Point mutations in a minibinder against indolepyruvate oxidoreductase subunit beta

The target is indolepyruvate oxidoreductase subunit beta from Candidatus Caldatribacterium, possibly just one domain of it.

Target sequence: MKGSMVLCGVGGMGILKASEVIAHLVVQEGLSVRQSEVHGMAQRGGSVVTHLRYGEEVFSPLLFRGEADFMVAFEELEALRYLPYLRRGGTVILNRLTMCPPGFDPSRYPKGIPETLEGAGFTVLAVPATDIALELGDIRVTNSVLLGVLSRVFPVGTERSWEEALQKAFRGKALDLNLEAFRRGRE

Starting 65-residue binder: DDDDDDFDESVYDIFEEYYEEFQEFLSDEELDEWKEFLAELPVEAAFAILSLLQQYAEALKEARQ

Predicted starting complex, target first:
Amino acid sequence: MKGSMVLCGVGGMGILKASEVIAHLVVQEGLSVRQSEVHGMAQRGGSVVTHLRYGEEVFSPLLFRGEADFMVAFEELEALRYLPYLRRGGTVILNRLTMCPPGFDPSRYPKGIPETLEGAGFTVLAVPATDIALELGDIRVTNSVLLGVLSRVFPVGTERSWEEALQKAFRGKALDLNLEAFRRGRE
Amino acid sequence: DDDDDDFDESVYDIFEEYYEEFQEFLSDEELDEWKEFLAELPVEAAFAILSLLQQYAEALKEARQ
Repeated sequence: MKGSMVLCGVGGMGILKASEVIAHLVVQEGLSVRQSEVHGMAQRGGSVVTHLRYGEEVFSPLLFRGEADFMVAFEELEALRYLPYLRRGGTVILNRLTMCPPGFDPSRYPKGIPETLEGAGFTVLAVPATDIALELGDIRVTNSVLLGVLSRVFPVGTERSWEEALQKAFRGKALDLNLEAFRRGRE
Repeated sequence: DDDDDDFDESVYDIFEEYYEEFQEFLSDEELDEWKEFLAELPVEAAFAILSLLQQYAEALKEARQ
């Protein structure tokens, strides 16, 4: 078993925490993992990207173009920005969220990003994870909703394994809410 | 049809025409990776994706003026 993943979005969305949960899961299942945070050059936008590789032996976290099996994208444009990392036919777990920078006319934000990516041959699992997190009462659990969606297609772990990984990453009331968010995404 | 031979040149022409606009949110390294990525896609997919990139880049440039 081996593979690689890119997680991307805007700073403050819990992308690094999501990567931590995945790393816990992979190690629990007896695999090696390497991860690195790589900041995109779009410093004006606050873009964040994290690379994660897993397998029986992993020596470097670095991904090259076209290597990733999965992308977890916390915002629609960010999925587009980092798309070159995804292998042809790879899978995108996509948060249906559009975040406009200051002064940007929201009516000009491109429509149909999920559908365009599907038309290009990628598998897209799009979910309104931020809205679901808000329904649960805390926007900070958006990442766990997306992990729930990922858990439906990720080849490592069971629902129980994922919940155990969440228990390693969160404590107390935060854990309870993240478990609920995860279950909502897995549905 | 066999648009692949002509398509790669046309995709690059559009990408180069909007290169300055793309720099509003992509680094030079990212732009180089994008050019190679687009060349590897089917023609219709490359244009569809490029169109989304153009729409965002144009709006972003206008927002920053």

All structures here are computed, so every effect on binding is a prediction, not a measurement.

1. Relative to the starting design, mutating binder L to F at both positions 26 and 52 makes the predicted interaction much weaker. L52, in helix 3, sits against target L80, P110, I113 and T116. F52 loses T116, and neighboring binder L53 loses L80, so the ring may fit this patch poorly. Loop residue F26 actually makes fuller contact with target R81, but the two effects can't be separated.

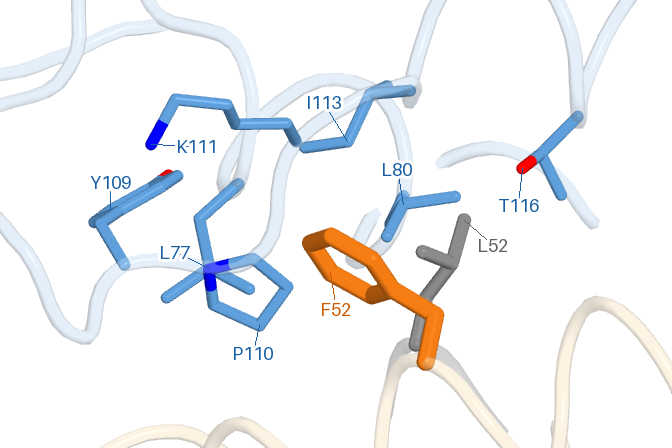
L to F at position 52 near target L80, P110, I113 and T116, with the old side chain gray, the new one orange and target residues blue. Throughout, dashed lines are the polar contacts of just the one model drawn; the text counts only contacts that most of the models share.

2. The variant with E to D at position 21 and E to Q at position 58 is predicted to bind about as well as the start. Position 21, in helix 1, has no lasting target contact either way, and position 58, in helix 3, only grazes target R108 with or without its charge. The start remains the best design so far.

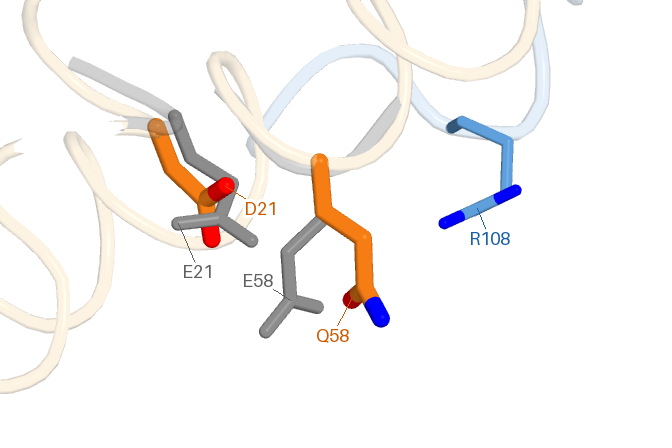
E to Q at position 58 and E to D at position 21, shown with target R108.

3. With A to E at position 45 and A to D at position 63, both in helix 3, the modeled interaction is badly undermined. E45 keeps target A120 and adds a salt bridge to target R88. However, A63 rests against target G103 and F104, whereas D63 only brushes them and target D105. A carboxylate beside an aromatic ring and another acid is a plausible culprit, though it isn't tested alone.

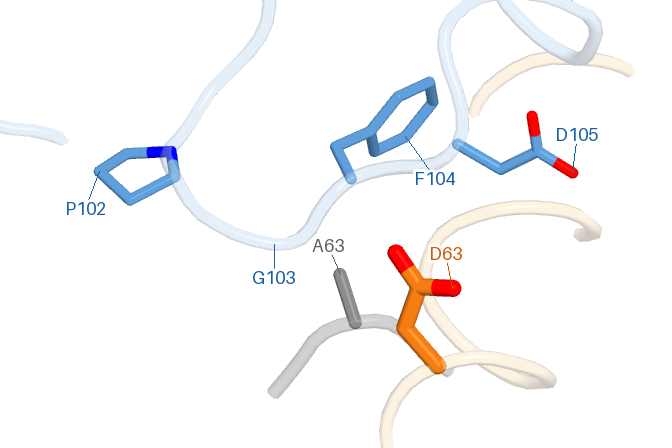
A to D at position 63, beside target G103, F104 and D105.

4. Changing Y to L at position 56 and R to A at position 64 hurts predicted binding severely. Y56, in helix 3, spans target L77, F104, Y109 and P110. The smaller L56 reaches neither aromatic residue, and binder L60 loses target P101. Since R64 only skims target R44, the missing ring is the likelier cause.

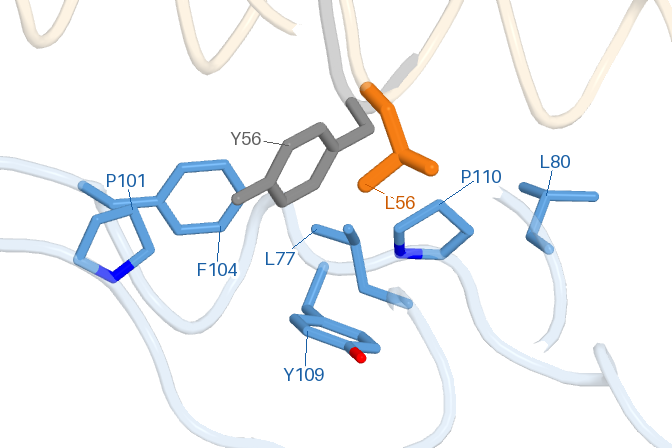
Y to L at position 56, among target L77, F104, Y109 and P110.

5. For F to A at position 37 plus L to Q at position 52, predicted binding goes up. In helix 2, A37 keeps target P84 but gives up L83 and F122. Q52 loses target L80, stays against P110, I113 and T116, and hydrogen bonds to T116 and the K111 backbone. Its amide seems to satisfy polar groups that neither L nor F can. Binder E30 also gains a salt bridge to target R81. The credit can't be divided, and both mutations carry forward.

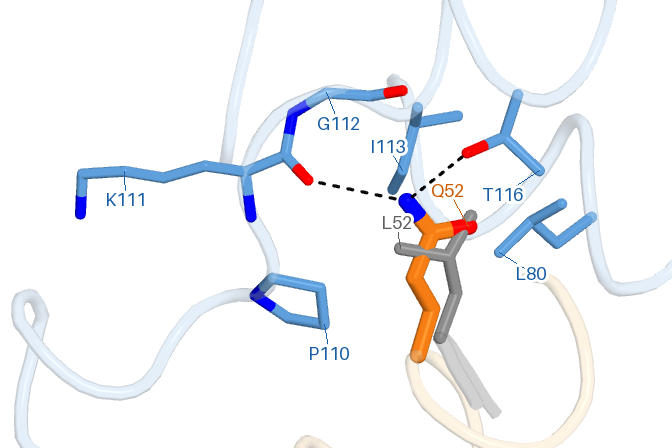
L to Q at position 52, with target P110, K111, I113 and T116.

6. The variant with E to K at position 40 and A to N at position 63 shows a predicted loss of affinity against this new best. E40, in helix 2, forms a salt bridge with target R65 and hydrogen bonds through its backbone to target R88. K40 does neither, as might be expected of a positive charge near arginines. N63 keeps target G103 and F104, though binder L60 loses target P101, so it may contribute too.

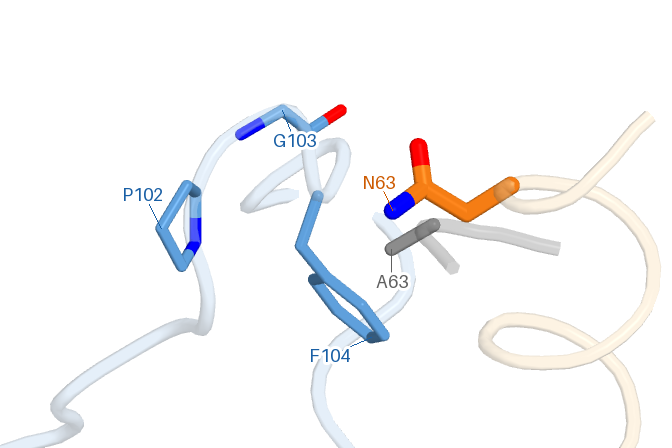
A to N at position 63, next to target P102, G103 and F104.

7. Relative to the best design so far, E to L at position 30 and Q to I at position 55 leave the predicted interaction about the same. In helix 2, L30 trades the salt bridge with target R81 for nonpolar contact with R81, Y82 and Y85. In helix 3, I55 loses the hydrogen bond to the target R108 backbone and most contact with R108 and P110. Gains and losses may cancel, and neither mutation is kept.

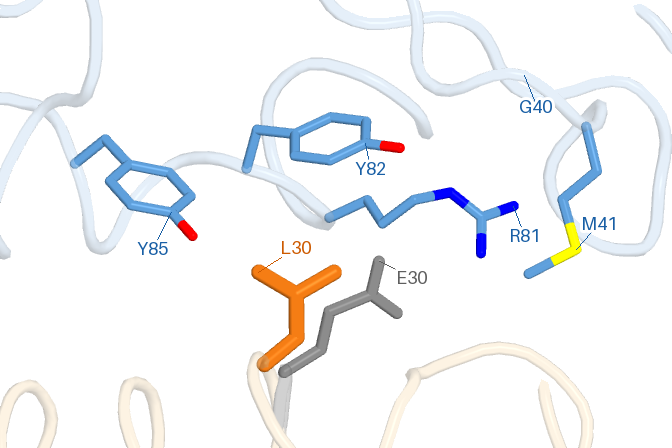
E to L at position 30, near target R81, Y82 and Y85.

8. Built from the best design so far, the variant with W to L at position 34 and Q to I at position 54 is predicted to be the stronger binder. W34, in helix 2, touches target L80, L83 and P84 and hydrogen bonds to the L80 backbone, while L34 keeps only P84. Position 54 has no stable target contact as Q or I. The contacts don't explain the gain. Both mutations carry forward.

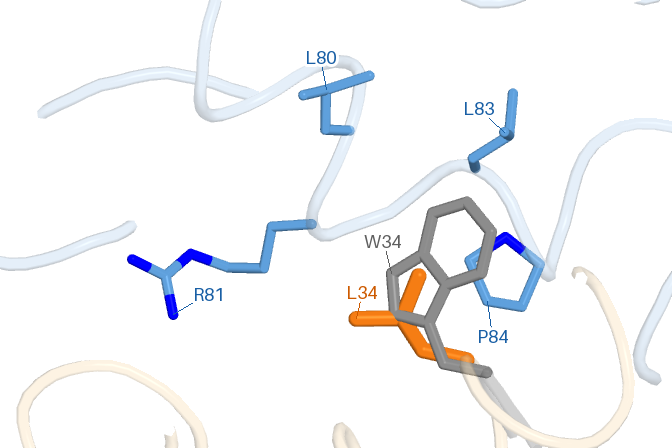
W to L at position 34, with target L80, R81, L83 and P84.

9. With L to V at position 53 and A to G at position 59, the modeled interaction is weakened. V53 still reaches target L80, but binder I49 no longer does. G59 lacks the methyl group that A59 sets against target F104 and R108, and only grazes them. Both mutations shrink the helix 3 contact face, and a new salt bridge from binder E58 to target R108 apparently doesn't compensate.

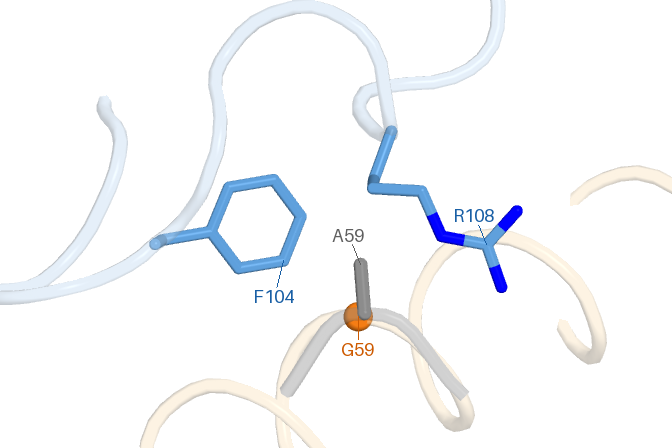
A to G at position 59, facing target F104 and R108.

10. Changing E to D at position 33 and E to Q at position 58 is neutral for predicted binding. The shorter D33, in helix 2, loses the salt bridge to target R65 but still touches R65 and P84. Q58 stays at the fringe of target R108. That salt bridge looks dispensable, and the best design so far is unchanged.

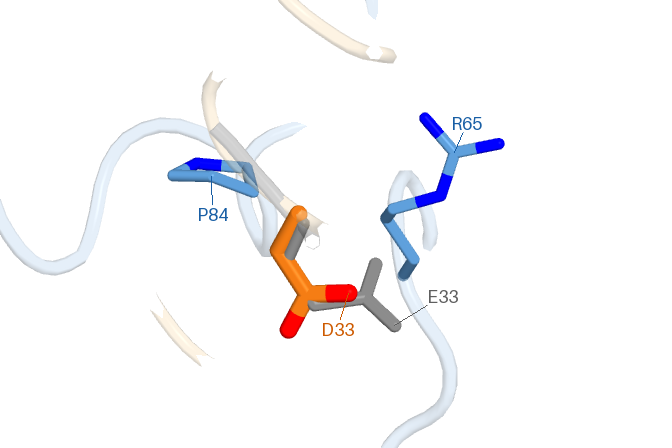
E to D at position 33, near target R65 and P84.

11. For E to Q at position 58 plus A to G at position 59, predicted binding stays level. G59 again loses most contact with target F104 and R108, while Q58 now hydrogen bonds to R108. Either that bond compensates or glycine costs little, which would point to V53 as the problem in variant 9. Neither mutation is kept.

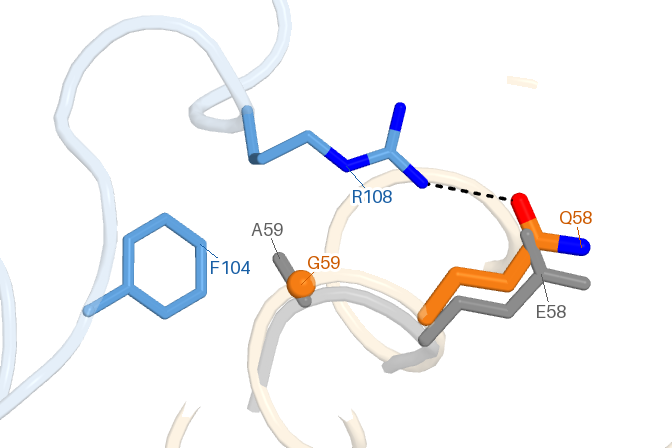
A to G at position 59 and E to Q at position 58, with target F104 and R108.

12. The variant with E to F at position 40 and A to L at position 59 shows a drop in predicted affinity. Like K40, F40 loses the links to target R65 and R88. L59 extends its contacts to target C100 and Y109, but binder I49 and L53 lose target L80, and binder Q55 loses its hydrogen bond to the target R108 backbone. The bulkier side chain may shift helix 3, though losing E40 could also account for the result.

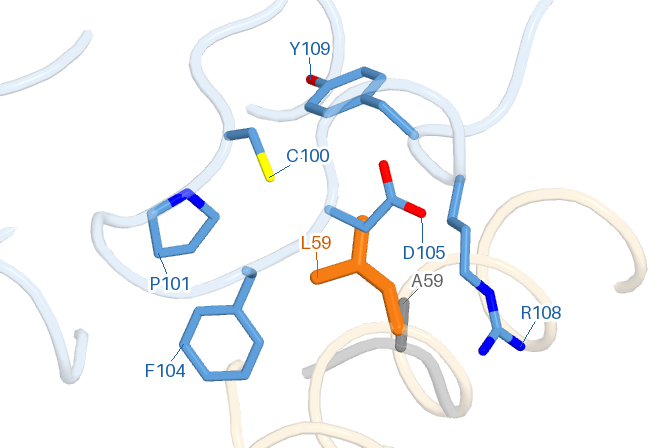
A to L at position 59, among target C100, F104, R108 and Y109.

13. Relative to the best design so far, D to M at position 8 and L to V at position 53 make the predicted interaction weaker. Position 8, in helix 1, makes no lasting target contact either way. V53 now only brushes target L80, and binder I49 again loses it. Both V53 variants fare worse, suggesting that leucine's longer reach or greater helix propensity matters here.

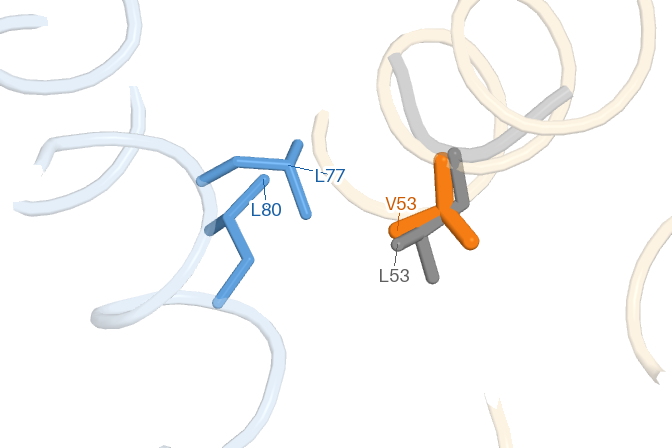
L to V at position 53, near target L77 and L80.

14. The variant with E to R at position 9 and E to Q at position 58 is predicted to bind neither more nor less strongly, and isn't kept. Position 9, in helix 1, stays clear of the target, and Q58 only grazes target R108. Binder I49 loses target L80 and T116 at no evident cost, so its lost contact is unlikely to explain the V53 results by itself.

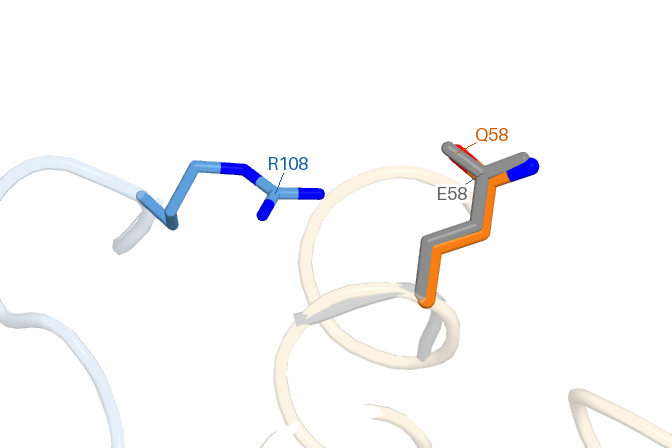
E to Q at position 58, beside target R108.

15. With E to D at position 33 and S to Q at position 51, the modeled interaction is essentially undisturbed. This time D33 keeps both target P84 and the salt bridge to target R65, while binder E40 loses its own bridge to R65. Position 51, in helix 3, has no lasting target contact. R65 may not need any particular acidic partner, so E40's value may lie partly in its backbone bond to target R88.

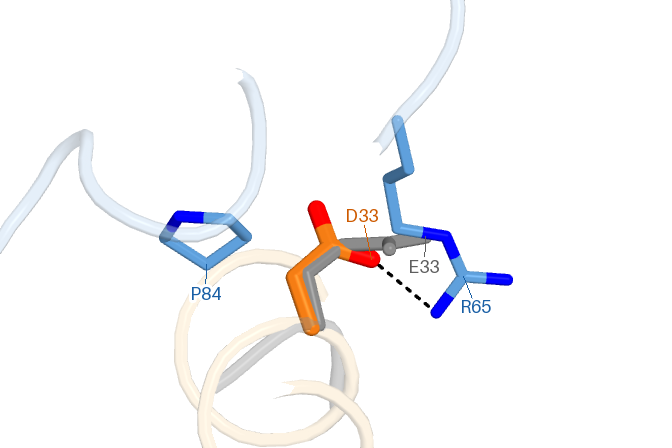
E to D at position 33, shown with target R65 and P84.

The best design overall is variant 8, which has a confidently modeled interface and is predicted to bind better than the start. It carries W to L at position 34, F to A at position 37, L to Q at position 52 and Q to I at position 54.

Final sequence: DDDDDDFDESVYDIFEEYYEEFQEFLSDEELDELKEALAELPVEAAFAILSQLIQYAEALKEARQ

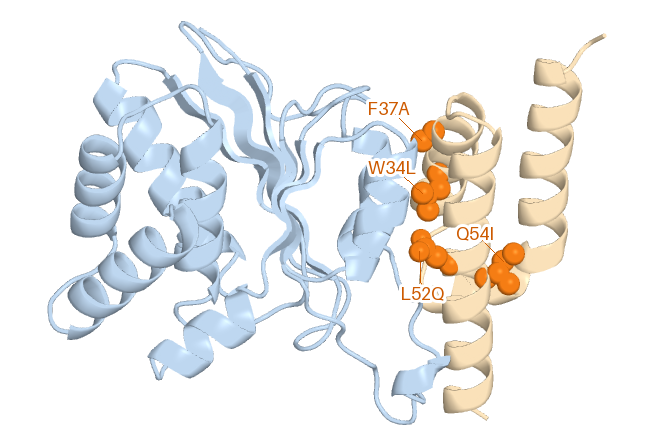
The final complex, with the target pale blue, the binder pale orange and side chains that differ from the start as orange spheres.

For this target, the predictions favor a closely fitted helix 3. That means an aromatic Y56 across target L77, F104, Y109 and P110, a polar Q52 bonding to target T116 and the K111 and G112 backbone, and L53 against target L80. Small residues at 59 and 63 and the nonpolar L60 line target F104.

On helix 2, they favor the smaller L34 and A37 against target P84, and acids facing target R65, with E40 also reaching target R88. Binder positions 21, 33, 51 and 58 tolerate the polar swaps tried. The substitutions to avoid, judging from paired mutations, are F at 52, V at 53, L at 56, K or F at 40, D or N at 63, and possibly L at 59.